The starting design is an 81-residue helical minibinder, modelled with its second, third and fourth helices against a YciI family protein from Cryptosporangium. Structures and binding effects alike are computed, not measured.

Target sequence: MIYAYNLLSPRPSFVTDMTDDEKAAMAAHTEYWKGLLADGVAVCFGAVLDPAGPYGLAVVEADDQAHIEQIAANDPAVRSGMTAKFHPMPGGFVRPVPAATR

Starting binder sequence: SNLPASGLTLEELLAKIADVAARGASDEERKKVLYLAHEHLVFYQERGDKERYSRVLVALVENFGENALFDMNDAAKAANQ

Predicted starting complex, target first:
Amino acid sequence: MIYAYNLLSPRPSFVTDMTDDEKAAMAAHTEYWKGLLADGVAVCFGAVLDPAGPYGLAVVEADDQAHIEQIAANDPAVRSGMTAKFHPMPGGFVRPVPAATR
Amino acid sequence: SNLPASGLTLEELLAKIADVAARGASDEERKKVLYLAHEHLVFYQERGDKERYSRVLVALVENFGENALFDMNDAAKAANQ
Repeated sequence: MIYAYNLLSPRPSFVTDMTDDEKAAMAAHTEYWKGLLADGVAVCFGAVLDPAGPYGLAVVEADDQAHIEQIAANDPAVRSGMTAKFHPMPGGFVRPVPAATR
Repeated sequence: SNLPASGLTLEELLAKIADVAARGASDEERKKVLYLAHEHLVFYQERGDKERYSRVLVALVENFGENALFDMNDAAKAANQ
């Protein structure tokens, strides 16, 4: 099942006033999702620079609700106290894996 | 006036970000432009100028890469100490 996964900013000013702890959590969050991308669990992930407020986005191929819940629970940003929301995308499409190094 | 404390317009800031990145400028010069970008983001956010806010964010990431926002926050902390 494909899921849309969103990491919410804890406040509107987050981009300009991260604490040291928040910066560390976000760095670990990025490394966590790079691992999920390499494992083929994440289809893509990144920051969405929405003018109304940036947020994290990942598109995830998880086995089921329990799997996406586990992915969220293990996210270092969530473990630090940030909120993640995820929703199923039934009937979603993922492009084929490109030929190596294209 | 309608300018951040830097005295730069948005376009002047964006040009400076691109120039610093393209030249591979010193760590000190890079920190200075990151601090200026921080001032612009705060200024635009306070005024609800979503368009200019987004343009600064995009320019930082495109020119300095995935750690740009972390480095900007570090530069702002150092300037406030």

In binder helix 2, His38, Leu41 and Val42 surround target Thr16, and Gln45 hydrogen-bonds to the backbone of target Pro12. Helix 3 lies along the target loop carrying Leu49 and Pro51. Helix 4 runs across target Val15 and the nearby helical face bearing Lys23, Met26 and Ala27. Binder Glu66, Asp74 and Lys77 form salt bridges with target Lys34, Lys23 and Asp20, respectively. Each variant carries binder mutations made on the template, the best design so far, and is compared with it.

The N2E/E51K variant is predicted to associate with the target about as readily as the template. Position 2 lies in a loop and position 51 in helix 3, and neither makes lasting contact with the target before or after mutation. The template stays unchanged.

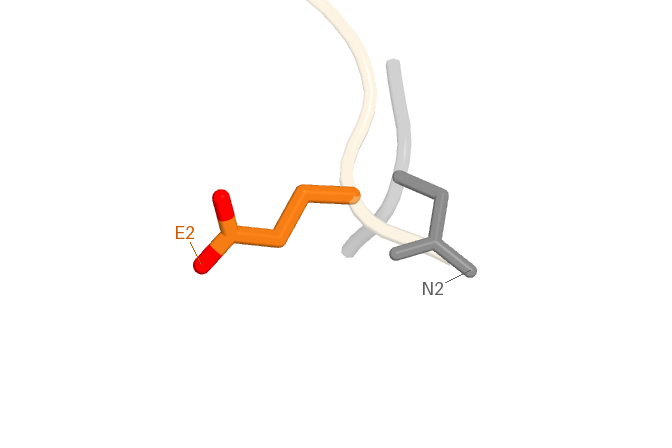
Close-up of N2E, with the old side chain gray and the new one orange; target residues, blue in close-ups, are too distant to appear. Throughout, dashed lines are the polar contacts of just the one model drawn; the description keeps to bonds found in a majority of the models.

With D74E under evaluation, the result is a looser predicted binder than the template. Asp74 in helix 4 pairs with target Lys23. Glutamate keeps the charge and adds a methylene group, but the variant cannot be placed reliably on the target, so the contacts do not explain the loss.

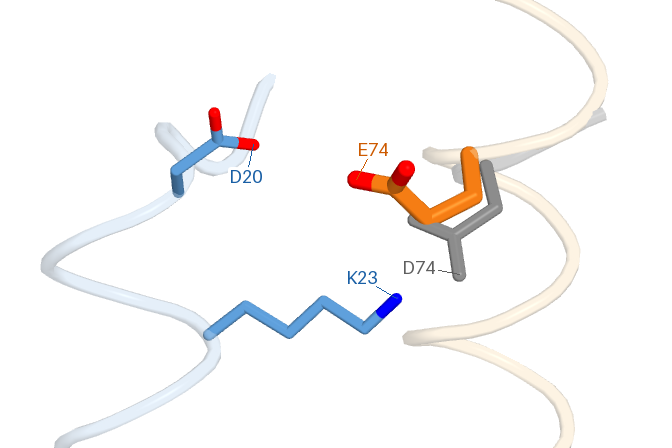
D74E beside target Asp20 and Lys23.

When H38Q is put into the binder, predicted affinity falls sharply. His38 rests against target Thr16 and hydrogen-bonds to its backbone, whereas the variant has no well-defined binding position. A flexible amide may be a poor substitute for a ring that does both jobs.

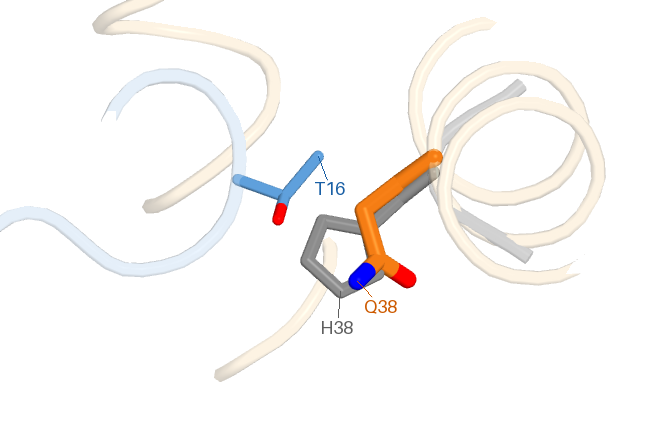
H38Q beside target Thr16.

The N73Y mutation severely hurts modelled binding. Asn73 in helix 4 hydrogen-bonds to the backbone of target Val15 and Asp17 and touches Thr16. The variant's placement is uncertain, but a bulky tyrosine probably cannot reproduce the small amide's bonds to this loop.

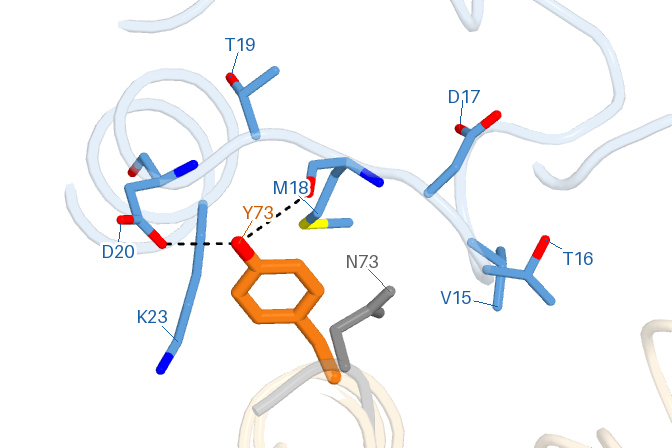
N73Y with target residues including Val15, Thr16, Asp17 and Met18.

With F70Q, computed target engagement is greatly reduced relative to the template. Phe70 in helix 4 covers target Met18, Lys23, Met26 and Ala27, which offer a largely nonpolar surface. No dependable complex emerges with glutamine, which is presumably too polar for this patch.

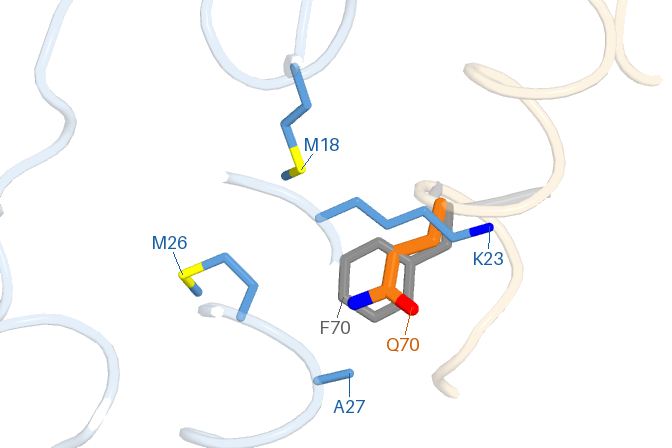
F70Q with target Met18, Lys23, Met26 and Ala27.

The F70E variant's predicted affinity is lower than the template's. A carboxylate likely suits the same nonpolar patch poorly. The loss is smaller than with glutamine, a difference the unresolved binding geometry leaves unexplained.

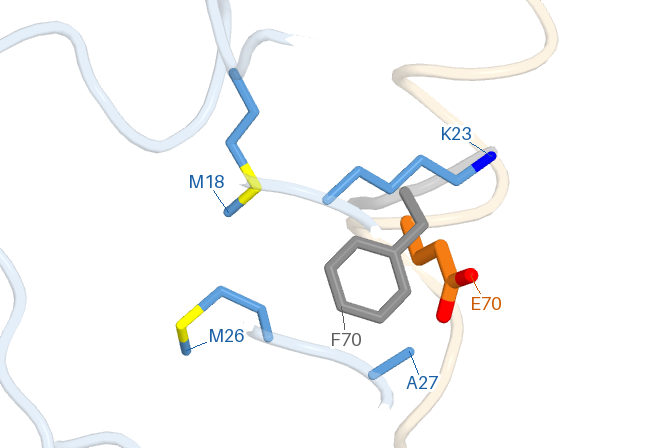
F70E with target Met18, Lys23, Met26 and Ala27.

The F70I variant is expected to associate more readily than the template. Ile70 keeps the contacts with target Lys23, Met26 and Ala27 but gives up Met18. Binder Asn73 now touches that methionine and bonds to its backbone, while binder Met72 reaches target Val15. A smaller side chain that remains hydrophobic may let helix 4 settle closer. F70I is carried forward.

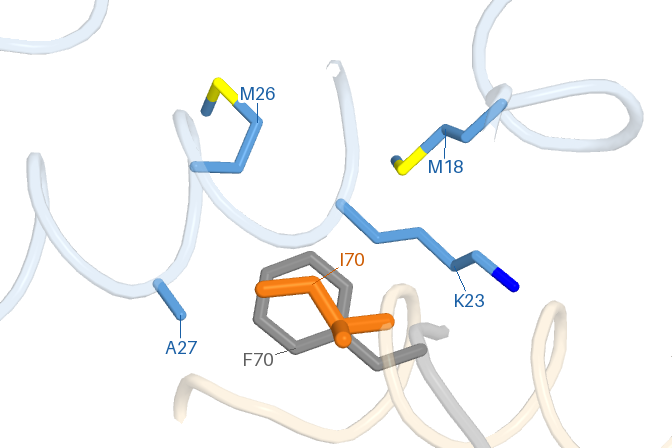
F70I with target Met18, Lys23, Met26 and Ala27.

Evaluated on the Ile70 template, N73Y yields a far looser predicted binder. Asn73 here bonds to the backbone of target Val15, Asp17 and Met18, and the tyrosine variant finds no clear seat. The change at position 70 apparently does nothing to accommodate a ring at 73.

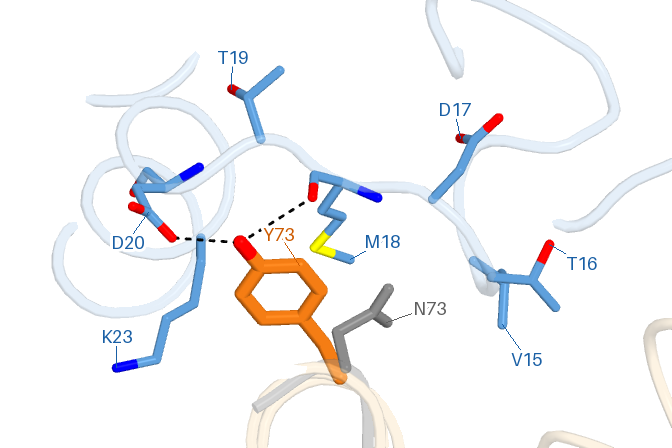
N73Y beside the target segment from Val15 to Asp20, and Lys23.

When H38Q is introduced into this template, modelled affinity falls. Gln38 still leans on target Thr16 but lacks histidine's hydrogen bond to the backbone. This suggests that contact alone is not enough at this position.

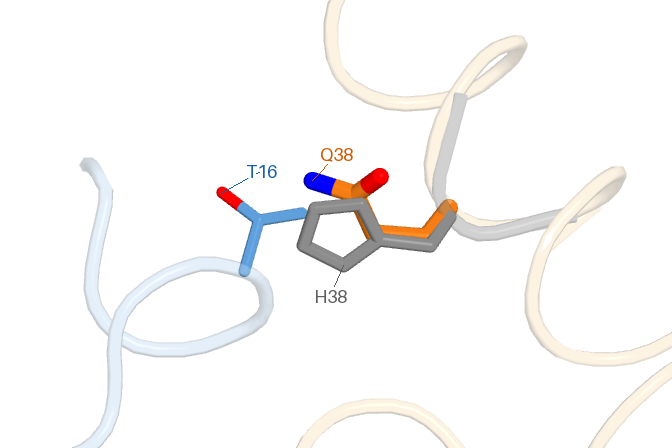
H38Q with target Thr16.

The combined E66T/D74G change hurts predicted binding. Glu66, in a binder loop, touches target Thr30 and pairs with Lys34, while Thr66 only grazes Thr30. Gly74 loses the salt bridge to target Lys23 and scarcely reaches that residue. Both lost charge pairs may matter, but their effects cannot be separated.

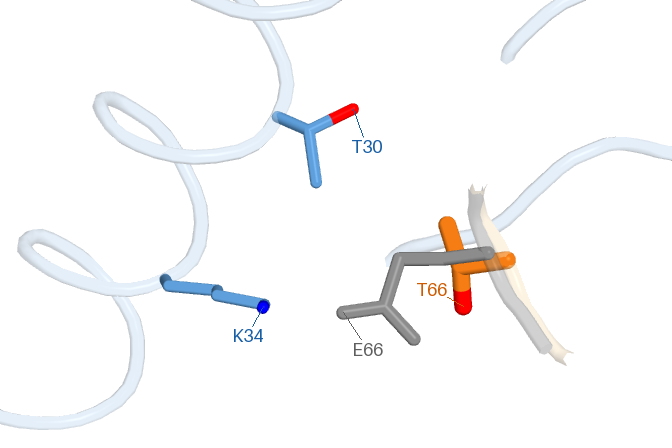
E66T with target Thr30 and Lys34.

With V58E and D74E together, computed target engagement is improved relative to the template. In helix 3, Glu58 lies against target Leu49 as valine did, and binder Ser54 loses contact with target Pro51. Glu74 retains the salt bridge to target Lys23 but approaches the like-charged Asp20. These contacts do not explain the gain. D74E alone was unfavorable on an earlier template and V58E is untested alone, so the credit stays with the pair. Both are carried forward.

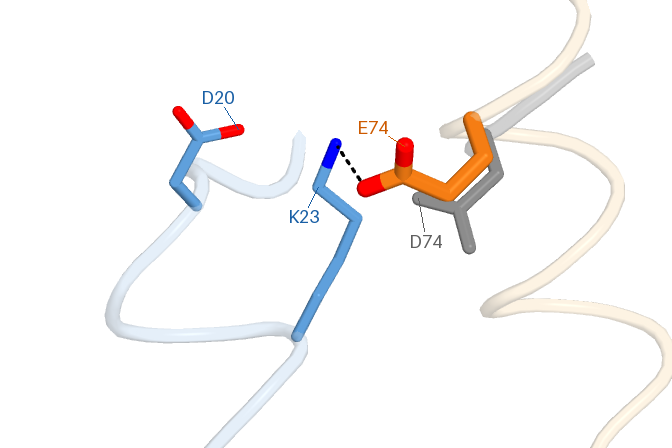
D74E with target Asp20 and Lys23.

The K50P variant's expected affinity is far lower than the template's. Lys50 in helix 3 rests on target Pro51, and the variant's position on the target is unresolved. Proline lacks both lysine's reach and a backbone amide hydrogen, so it may remove the contact or distort the helix.

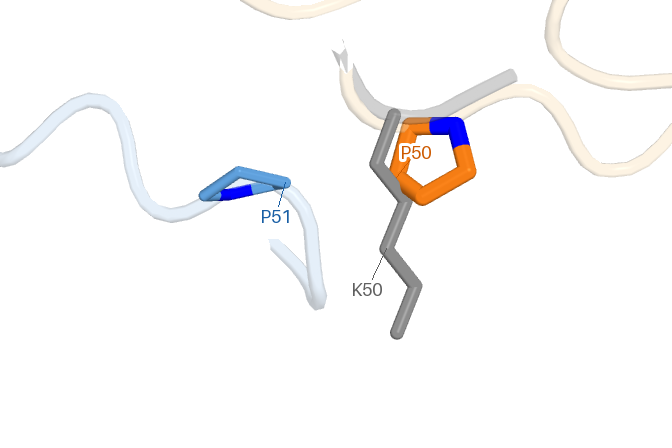
K50P beside target Pro51.

The V61F variant is predicted to associate more readily than the template. Val61 in helix 3 makes no consistent target contact, whereas Phe61 reaches target Ala47 and Leu49. The larger ring plausibly covers nonpolar surface that valine leaves exposed. V61F joins the template.

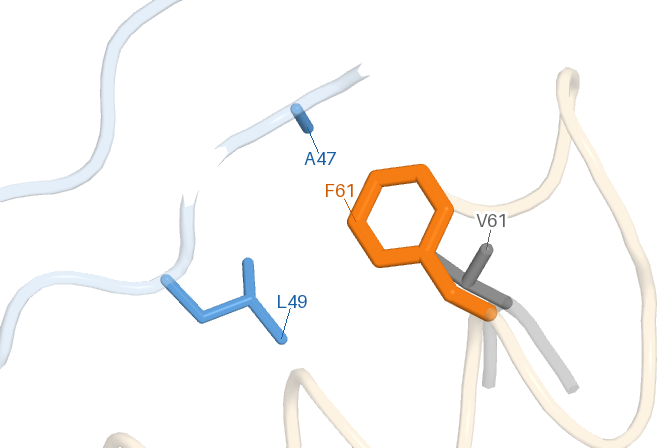
V61F with target Ala47 and Leu49.

Evaluated with Phe61 in place, N73Y gives a much looser modelled binder than the template. It again removes the amide that bonds to the backbone of target Val15, Asp17 and Met18, and no trustworthy arrangement results. Gains elsewhere do not seem to compensate.

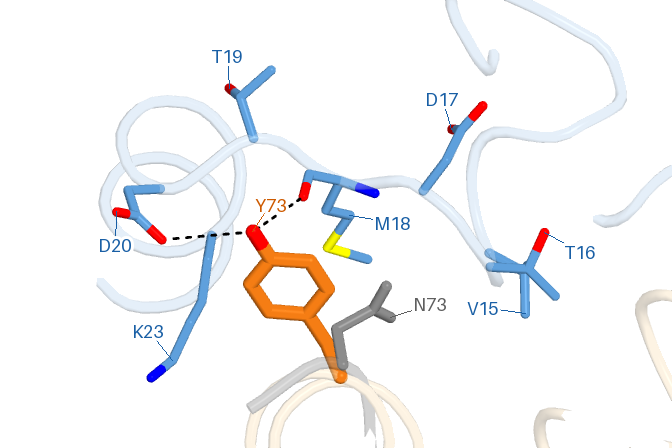
N73Y near target Val15, Asp17, Met18 and Lys23.

When H38I and K50R are put into the binder, predicted affinity drops steeply. Isoleucine cannot form the side-chain hydrogen bond of His38 to target Thr16, while arginine keeps the charge of Lys50, the neighbor of target Pro51. The H38Q results make position 38 the likelier cause, but neither mutation is isolated and the bound geometry is uncertain.

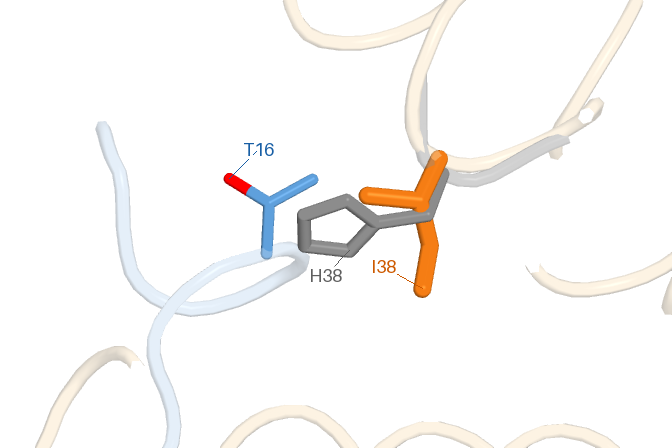
H38I beside target Thr16, with the variant laid onto the template's pose.

The L57W/K77A change greatly hurts computed binding. Leu57 in helix 3 contacts target Leu49, and Lys77 in helix 4 pairs with target Asp20 while lying near the like-charged Lys23. Tryptophan may crowd the interface, and alanine cannot form the salt bridge. With both changed and no reliable complex, the cause remains open.

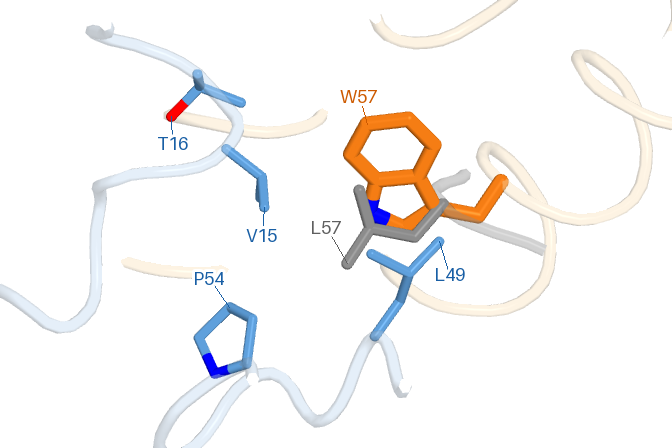
L57W with target Val15, Thr16, Leu49 and Pro54.

With M72F, predicted target engagement is strongly reduced relative to the template. Met72 in helix 4 sits against target Val15. The variant has no settled placement, and a rigid ring may not fit where flexible methionine does.

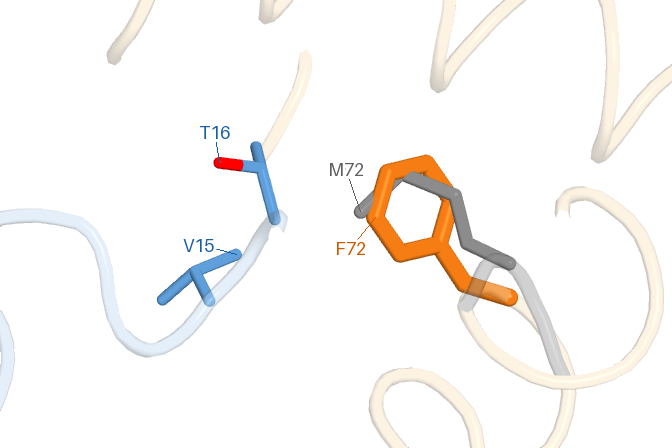
M72F with target Val15 and Thr16.

The L69F variant's modelled affinity is lower than the template's. Leucine and phenylalanine at this helix 4 position both touch target Val15, so the contacts give no clear reason, although the ring may fit less snugly. Leu69 is retained.

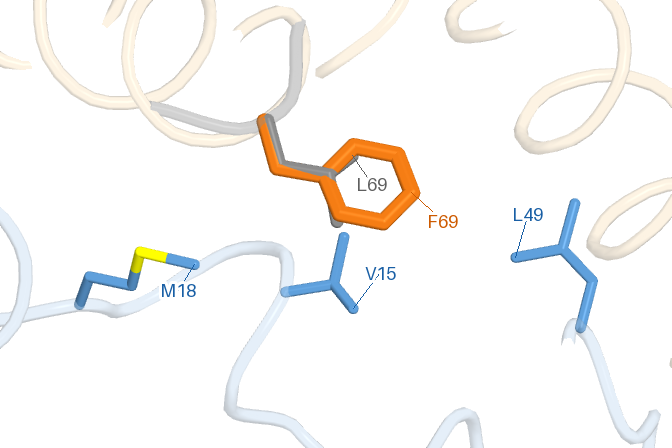
L69F with target Val15, Met18 and Leu49.

The best design overall carries V58E, V61F, F70I and D74E. It is predicted to bind far better than the starting design, and its interface is modelled with confidence.

Final binder sequence: SNLPASGLTLEELLAKIADVAARGASDEERKKVLYLAHEHLVFYQERGDKERYSRVLEALFENFGENALIDMNEAAKAANQ

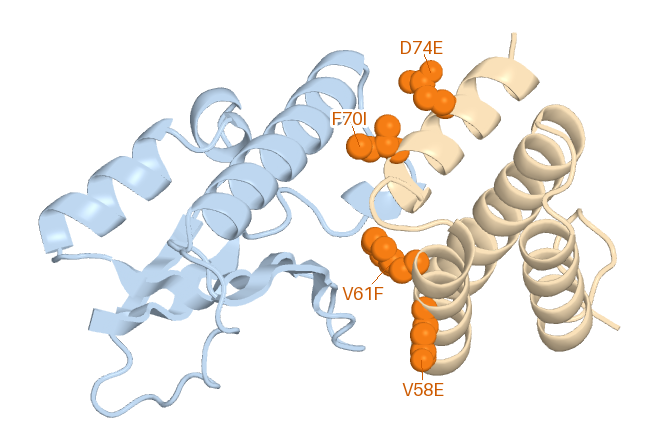
The final complex, with the target pale blue, the binder pale orange and side chains that differ from the start as orange spheres.

The predictions favor a binder that hydrogen-bonds to the target backbone from Val15 to Met18 through His38 and Asn73, with nonpolar side chains around those bonds. Binder Leu41 and Val42 cover target Thr16, and binder Leu69 and Met72 meet target Val15. Size matters locally: isoleucine at binder position 70 suits the patch around target Met26 and Ala27, while phenylalanine at 61 reaches target Ala47 and Leu49, alongside binder Leu57. The favored design also keeps acids at 66 and 74 for target Lys34 and Lys23, and a lysine at 77 for target Asp20, with binder Glu74 supported only in combination with Glu58. The predictions argue against glutamine or glutamate at 70, glutamine at 38, proline at 50, tyrosine at 73 and phenylalanine at 69 or 72. H38I/K50R, E66T/D74G and L57W/K77A are disfavored as pairs.